Side-chain swaps in a nanobody designed against a Lachnospiraceae anti-sigma factor antagonist

Target, an anti-sigma factor antagonist from Lachnospiraceae: MEYQIQENCLTVFMPKEVDHYSSEKIKQDADKLIQKKHIKHMIFDFKNTDFMDSSGIGVIMGRYRLLSIIGGEIWAVHVSERLKKTLLMSGVGKYIHVCEEEEVR

Starting nanobody: EVQLVESGGGLVQPGGSLRLSCAASGFTLSDNWISWVRQAPGKGLEWIGRILPANYLGYNPSLKSLVTISRDNSKNTLYLQMNSLRAEDTATYYCARGSSQPGRGFAIWGQGTTVTVSS

Here is the predicted structure of the unmutated complex.
Amino acid sequence: MEYQIQENCLTVFMPKEVDHYSSEKIKQDADKLIQKKHIKHMIFDFKNTDFMDSSGIGVIMGRYRLLSIIGGEIWAVHVSERLKKTLLMSGVGKYIHVCEEEEVR
Amino acid sequence: EVQLVESGGGLVQPGGSLRLSCAASGFTLSDNWISWVRQAPGKGLEWIGRILPANYLGYNPSLKSLVTISRDNSKNTLYLQMNSLRAEDTATYYCARGSSQPGRGFAIWGQGTTVTVSS
Repeated sequence: MEYQIQENCLTVFMPKEVDHYSSEKIKQDADKLIQKKHIKHMIFDFKNTDFMDSSGIGVIMGRYRLLSIIGGEIWAVHVSERLKKTLLMSGVGKYIHVCEEEEVR
Repeated sequence: EVQLVESGGGLVQPGGSLRLSCAASGFTLSDNWISWVRQAPGKGLEWIGRILPANYLGYNPSLKSLVTISRDNSKNTLYLQMNSLRAEDTATYYCARGSSQPGRGFAIWGQGTTVTVSS
């Protein structure tokens, strides 16, 4: 799993498949980094992600619950049209920012 | 209190370049998502691009080749570099801070700075 930290923001580069196995590793790694590095914000980068199941939703929501206590925010970036539907149908759009590269308003 | 102040607008010749600034006060730019937006005379708002924490950039595809967004955290200032300017780039340019609540758009706007591209 690949991670990047800049100041108080943790970026998680999500794997090709976000399933039960990878989700457990992401959860463990992220929780350790959040505590050790005083993380306030997170970015989940889906550039290389083809698939995500409900365990991936759980990882995102668990980090939301943790960071929202201190006013932290979470972004999902490079989200494909298919994955956008998965994220929004799950209801996470009420809690995290789901970003697209192309936004015209 | 909380403010965004744009500057750097003015008259520029076609083909020229210009760098706009957006100075933030009362909050830290690197903790927030900030966008550049413009409005040409008589037209609606046109989103240019944004920067998130950790320097994640996103651009309007029609403008991506003409603009570059950057941030200087030591000065709490956002920049918009514009190149190869054309008459249709004449507009008032704004920076705006996104709402902390998903789906709520932009919560804080600057007053704008006007760019005129003319001979």

The site centres on target strands bearing Cys9, His41, Ile43, Asp45 and Trp75, with neighbouring loops and a helical stretch around Lys94. Initially, the nanobody's CDR1 meets target Glu7, Asn8, His41 and Trp75, CDR2 lies across the strands, CDR3 rests on target Lys94 to His97, and the framework reaches the acidic C-terminal tail. Residues are numbered sequentially along each chain, not by an antibody scheme.

All structures and effects are computed, by comparing predicted interfaces, and none is measured. Each design is made from, and compared with, the best so far, called the baseline.

The first design has glycine in place of Ala107 in CDR3, and its predicted affinity is about that of the baseline. Neither residue makes steady contact with the target, so the lost methyl group appears to contribute little to the interface. Alanine stays.

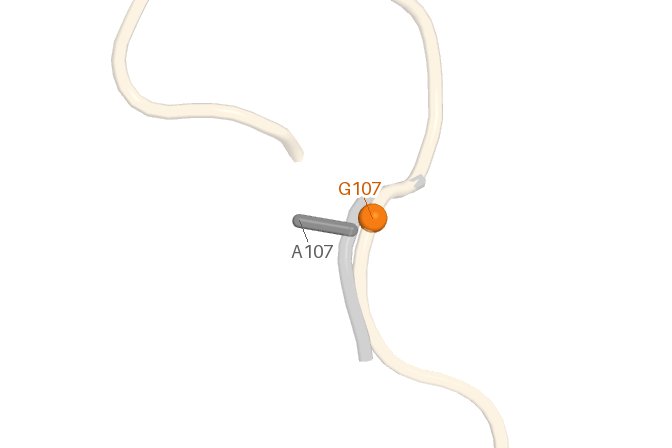
Glycine in place of Ala107, with the old side chain gray and the new orange; target residues, blue in close-ups, are too distant to be drawn here. The close-ups each come from a single predicted structure, whose polar contacts are dashed; some don't hold up in repeat predictions, and the text doesn't count them.

When glycine is introduced in place of Ala54 in CDR2, predicted binding is greatly improved. Alanine sits against target Cys9, whereas glycine only grazes target Gln6, Glu7 and Cys9. Nearby, binder Tyr56 gains a hydrogen bond to target His78. Removing the methyl group, or freeing the backbone, may let the loop settle better against the strands. This design becomes the baseline.

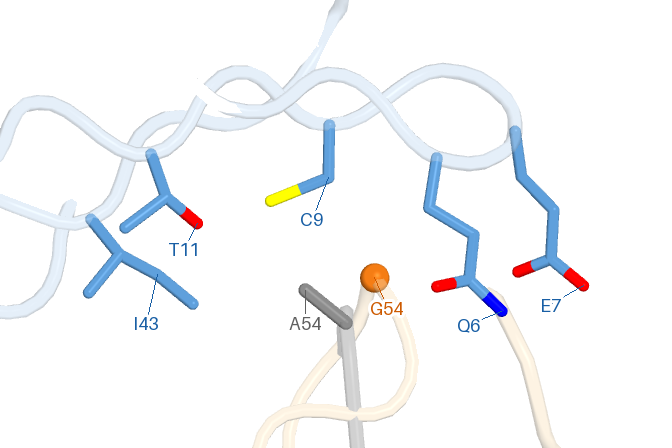
Glycine in place of Ala54, with target Gln6, Glu7, Cys9, Thr11 and Ile43.

With lysine in place of Arg50 in CDR2, computed affinity is maintained. Arginine lightly brushes target Val77 and Cys99, while lysine forms a salt bridge with target Glu101. The new pairing brings no clear benefit, perhaps because either residue supplies a positive charge near the acidic tail. Arginine stays.

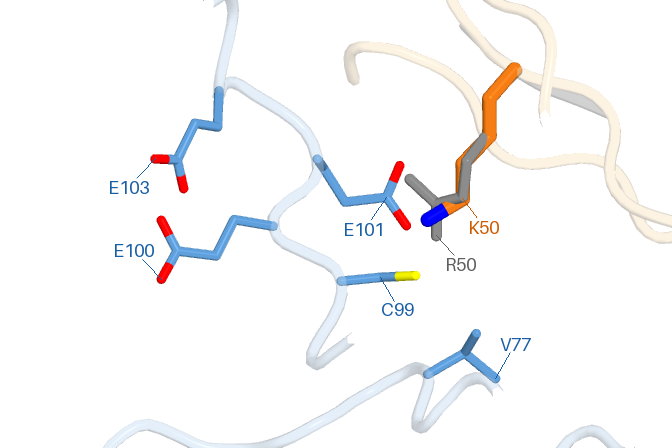
Lysine in place of Arg50, with target Val77, Cys99, Glu100, Glu101 and Glu103.

Modelling serine in place of Asp31 in CDR1 suggests poorer binding. Aspartate forms a salt bridge with target Lys40 and both contacts and hydrogen-bonds to target His41. Serine offers only a backbone hydrogen bond to that histidine, and binder Trp47 also loses contact with target Glu101. A short, neutral hydroxyl seems unable to replace the carboxylate, and the swap is dropped.

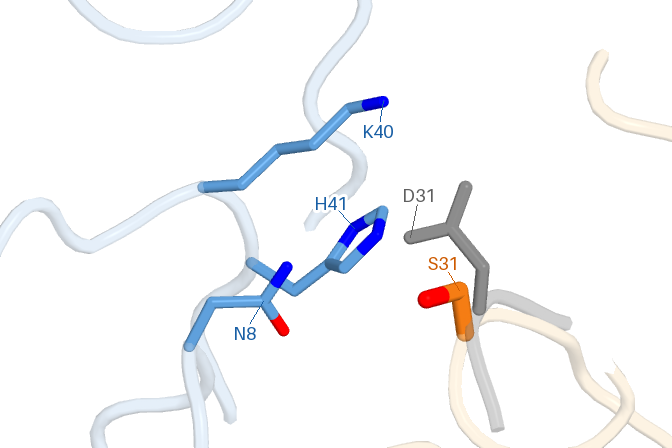
Serine in place of Asp31, with target Asn8, Lys40 and His41.

For lysine in place of binder Asp31, predicted affinity is greatly diminished. The salt bridge to target Lys40 disappears, and only a glancing contact with target His41 remains. Framework residues Arg71 and Asn73 also lose their bonds to target Glu7. A positive charge facing the target's lysine plausibly unsettles this whole edge, which would explain why reversing the charge costs more than removing it. Aspartate stays.

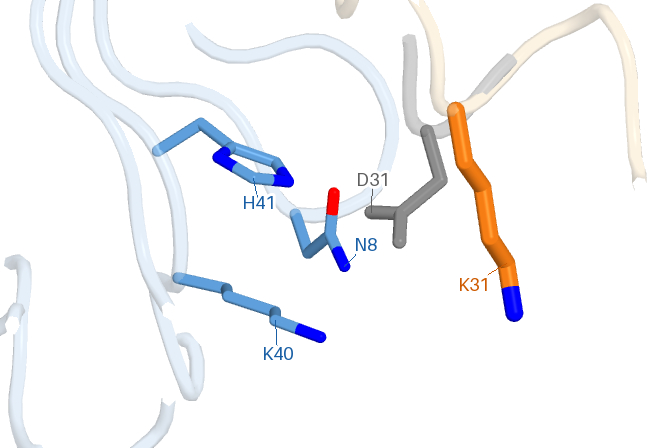
Lysine in place of Asp31, with target Asn8, Lys40 and His41.

When leucine is put in place of Pro53 in CDR2, modelled binding is much weakened. Proline nestles among target Cys9, His41 and Trp75, but leucine lies against target His41 and Glu73. Binder Asp31 also loses its hold on target Lys40 and His41. The compact ring probably fits a space that a longer, branched side chain cannot occupy without disturbing its neighbours. The baseline is unchanged.

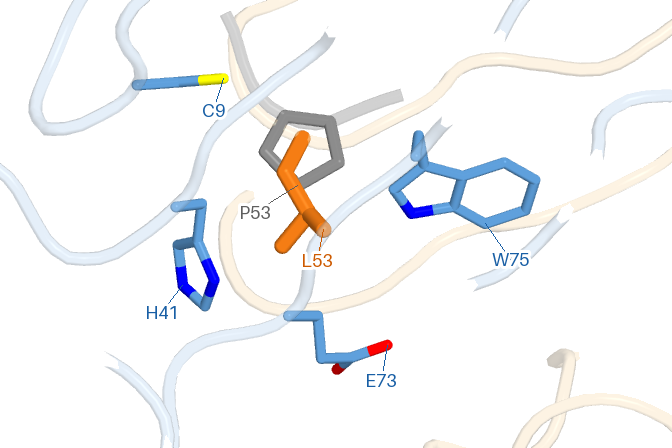
Leucine in place of Pro53, with target Cys9, His41, Glu73 and Trp75.

With leucine in place of Pro102 in CDR3, expected affinity decreases sharply. Proline lies along target Lys94, Tyr95, Ile96 and His97, whereas leucine finds no lasting contact. A new salt bridge from binder Arg50 to target Glu101 does not compensate. Hydrophobicity alone seems insufficient here, and the ring's shape or its restraint on the loop may be what counts. Proline stays.

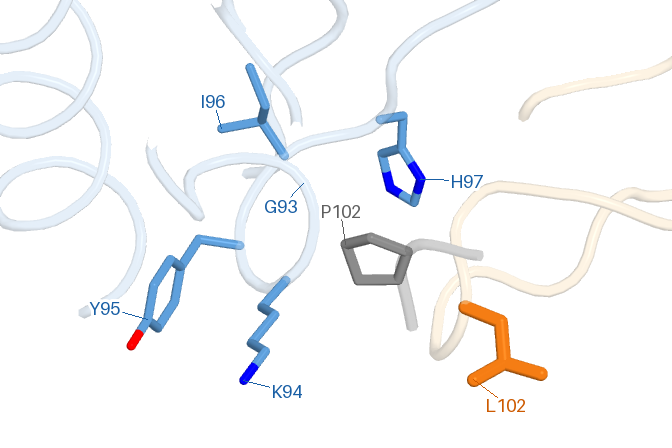
Leucine in place of Pro102, with target Gly93, Lys94, Tyr95, Ile96 and His97.

Modelling aspartate in place of Tyr56 in CDR2 points to poorer binding. Tyrosine spreads over target Thr11, Ile43, Asp45, Val77 and His78, hydrogen-bonding to Asp45 and His78. Aspartate keeps only the Ile43 contact and brings its negative charge close to target Asp45. Lost aromatic coverage and charge repulsion probably both contribute, and the swap is not kept.

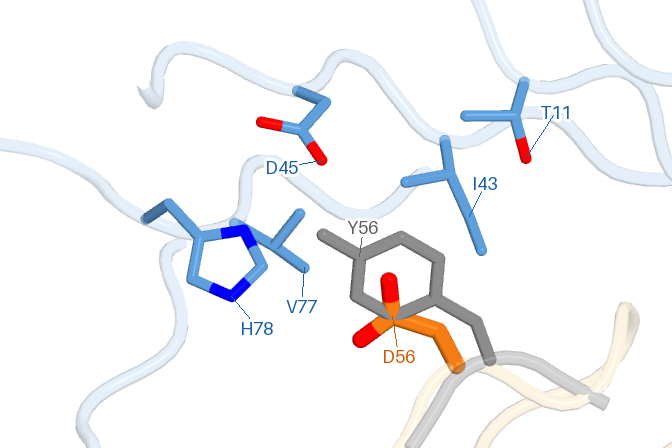
Aspartate in place of Tyr56, with target Thr11, Ile43, Asp45, Val77 and His78.

For glutamine in place of binder Pro102, computed affinity falls far below the baseline. The contacts with target Lys94 to His97 give way to contact with target Val98 and a hydrogen bond to its backbone. The nanobody shifts on the target, and binder Arg50 again pairs with target Glu101. Polar and nonpolar replacements both abandon the same patch, supporting a role for proline's geometry. The baseline stands.

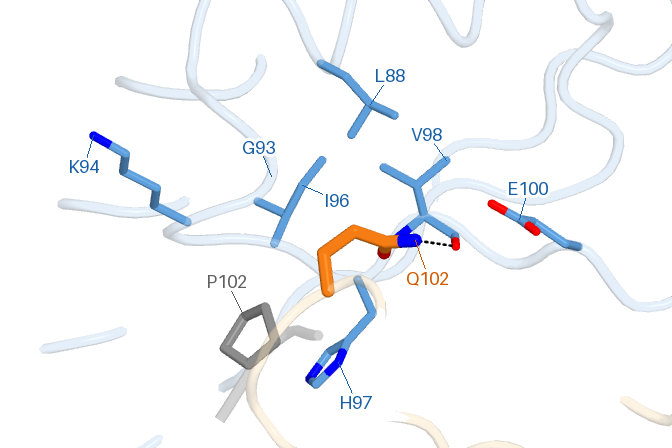
Glutamine in place of Pro102, with target residues including Lys94, Ile96, His97 and Val98.

When leucine is introduced in place of binder Gly54, predicted binding is severely weakened. Leucine presses against target Gln6 and Cys9, which glycine only skims, and binder Ser100 gains contact with target Glu73. However, binder Leu52 leaves target Ile43, and binder Asp31 loses its bonds to target Lys40 and His41 while approaching the like-charged target Glu7. Bulk here appears to displace more useful contacts, consistent with glycine outperforming alanine. Glycine stays.

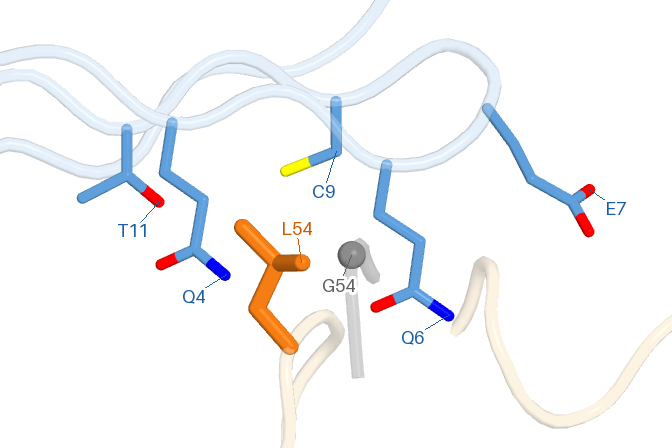
Leucine in place of Gly54, with target Gln4, Gln6, Glu7, Cys9 and Thr11.

With glycine in place of Asn55 in CDR2, modelled affinity holds roughly steady. Asparagine makes only marginal contact with target Gln6, and glycine has no stable partner. This side chain seems dispensable, but removing it offers no clear advantage, so the baseline keeps it.

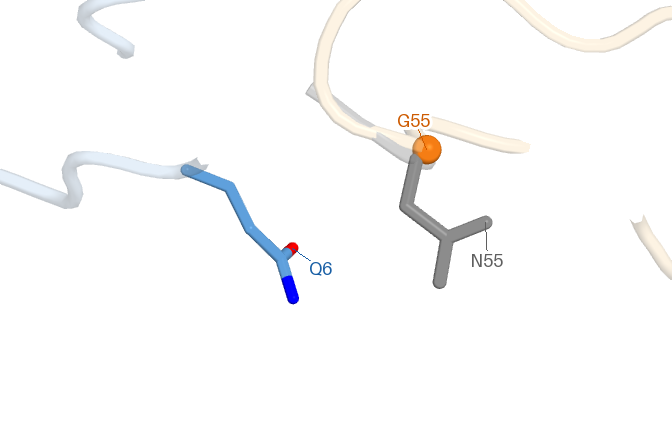
Glycine in place of Asn55, with target Gln6.

Modelling valine in place of Ser99 in CDR3 suggests much poorer binding. Serine's faint contacts with target Glu73 and His97 vanish, and binder Trp47 loses contact with target Glu101. These small changes do not explain so large an effect, though a branched side chain might alter the loop's shape. Serine stays.

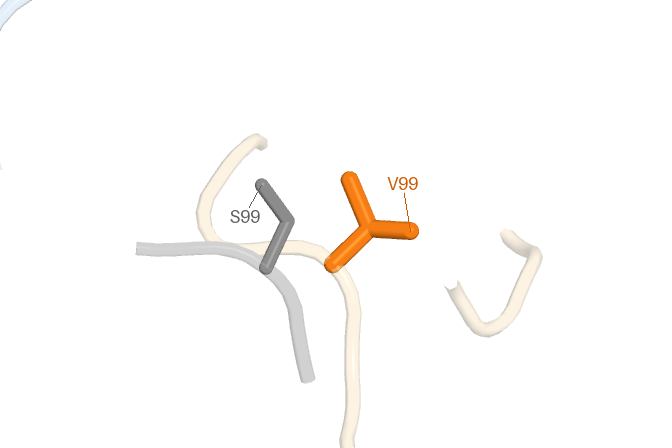
Valine in place of Ser99, with no target residue near enough to draw.

For glutamate in place of Trp33 in CDR1 together with aspartate in place of Ala107 in CDR3, predicted affinity is improved. The binder's tryptophan rests on target Trp75 and His97. Glutamate gives up the histidine but stays against Trp75 and adds a hydrogen bond to it, for which a carboxylate and an indole NH are well matched. Binder position 107 has no steady contact before or after, and binder Trp47 parts from target Glu101. The new bond may help, but neither swap is tested alone, so credit cannot be assigned. Both enter the baseline.

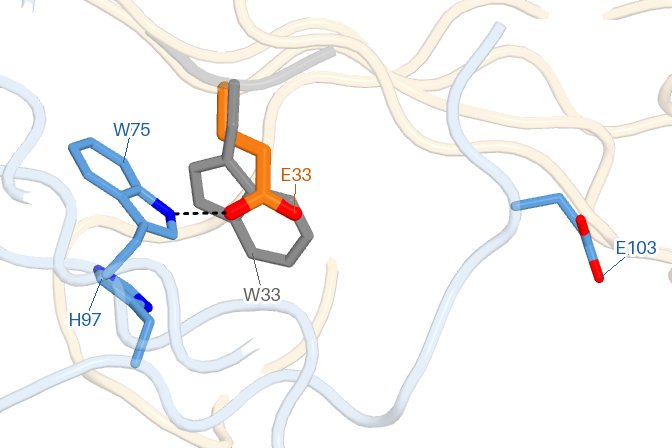
Glutamate in place of Trp33, with target Trp75, His97 and Glu103.

When arginine is introduced in place of Gly98 in CDR3, computed binding is improved. Glycine has no stable contact, and arginine only just reaches target His97. Elsewhere, binder Ser100 gains a hydrogen bond to target Glu73 and binder Trp47 meets target Glu102, while binder Asp31 and Tyr56 lose close packing with target His41 and Asp45, respectively. The benefit may be indirect, through a repositioned loop or attraction to the acidic tail. Arginine is carried forward.

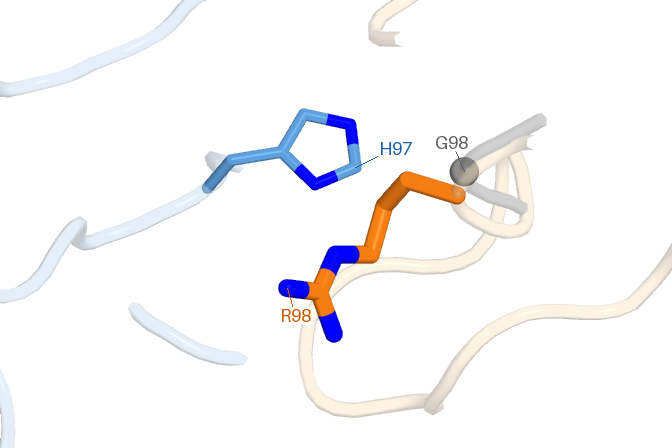
Arginine in place of Gly98, with target His97.

With glutamate in place of binder Pro53, expected affinity drops steeply. The nanobody can no longer be placed reliably on the target, so the new contacts are unknown. Proline's site among target Cys9, His41 and Trp75 probably suits a flexible, charged side chain poorly, and, as with leucine, the ring's compact fit is lost. Proline stays.

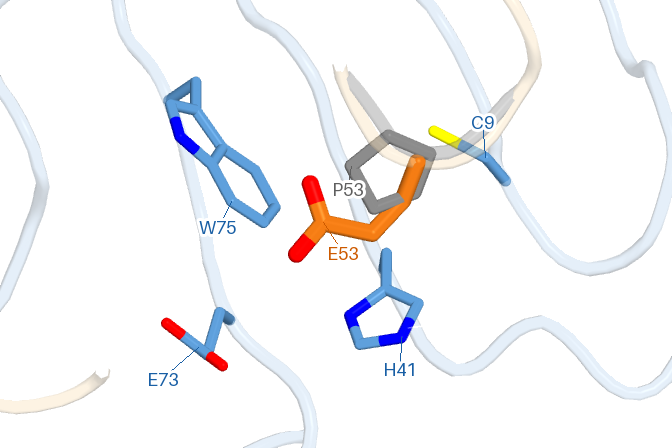
Glutamate in place of Pro53, laid onto the baseline's pose, with target Cys9, His41, Glu73 and Trp75.

Modelling leucine in place of Tyr59 in CDR2 suggests essentially unchanged binding. Tyrosine shares a backbone-to-backbone hydrogen bond with target Glu103, whereas leucine has no persistent contact, and binder Arg50 loses its salt bridge to target Glu102. In exchange, target Glu103 gains a salt bridge from binder Arg98 and contact from binder Trp47, and binder Asn55 settles against target Gln6. Gains and losses appear to balance, and tyrosine stays.

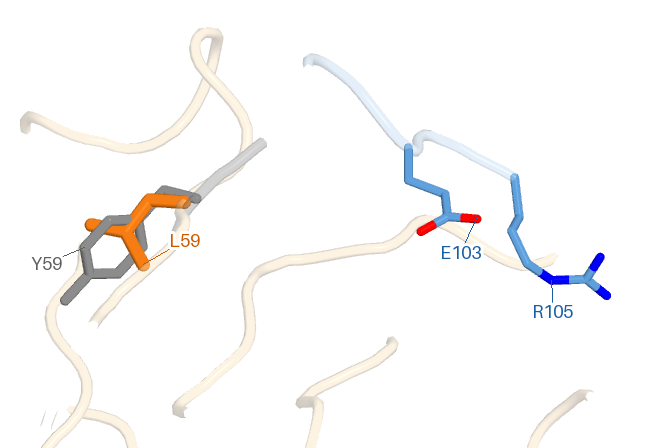
Leucine in place of Tyr59, with target Glu103 and Arg105.

For aspartate in place of binder Arg98, predicted affinity is greatly diminished. Arginine's light touch on target His97 cannot be compared with new contacts, because the modelled complex is too uncertain. Repulsion from the target's acidic residues would fit the order at this position, with arginine ahead of glycine and aspartate faring poorly. The swap is dropped.

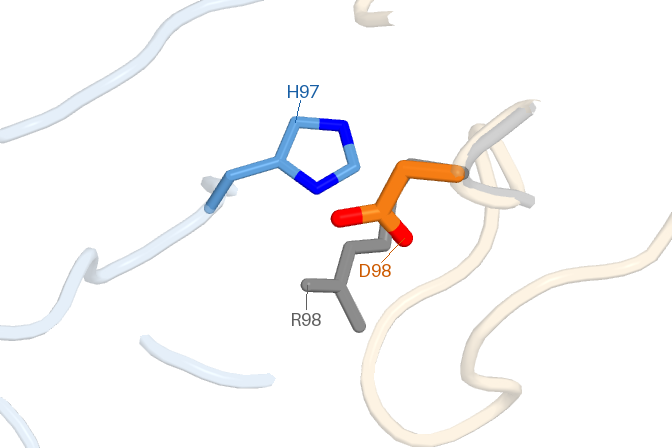
Aspartate in place of Arg98, laid onto the baseline's pose, with target His97.

The best design overall carries Glu33, Gly54, Arg98 and Asp107. It is predicted to bind far better than the starting nanobody, and its interface is modelled with confidence.

Final nanobody: EVQLVESGGGLVQPGGSLRLSCAASGFTLSDNEISWVRQAPGKGLEWIGRILPGNYLGYNPSLKSLVTISRDNSKNTLYLQMNSLRAEDTATYYCARRSSQPGRGFDIWGQGTTVTVSS

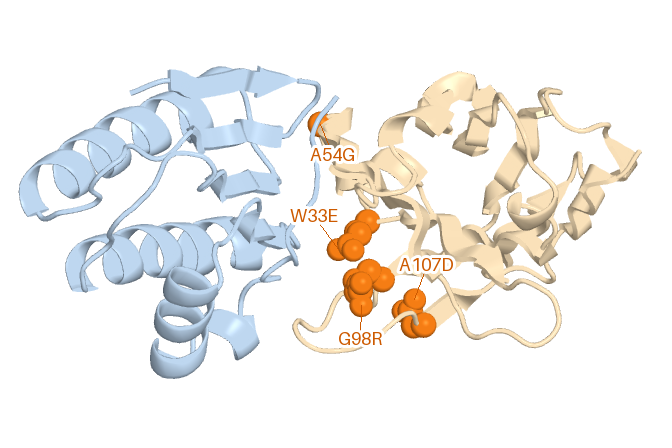
The whole final complex, with the target pale blue, the binder pale orange and side chains that differ from the start as orange spheres.

Against this target, the predictions favor a closely fitted CDR2, with compact Pro53 among target Cys9, His41 and Trp75, glycine at 54, and an aromatic, hydrogen-bonding Tyr56 reaching target Ile43, Asp45 and His78. Around that core, they favor a carboxylate at binder position 31 for target Lys40 and His41, and Pro102 against target Lys94 to His97. CDR3 does best with positive Arg98 and small Ser99, although neither makes much direct contact. Binder Glu33, hydrogen-bonded to target Trp75, is supported only in combination with Asp107. Binder positions 50, 55 and 59 tolerate the swaps tried. The predictions argue against replacing either proline, adding bulk at 54, putting valine at 99, removing or reversing the charge at 31, and placing a negative charge at 53, 56 or 98.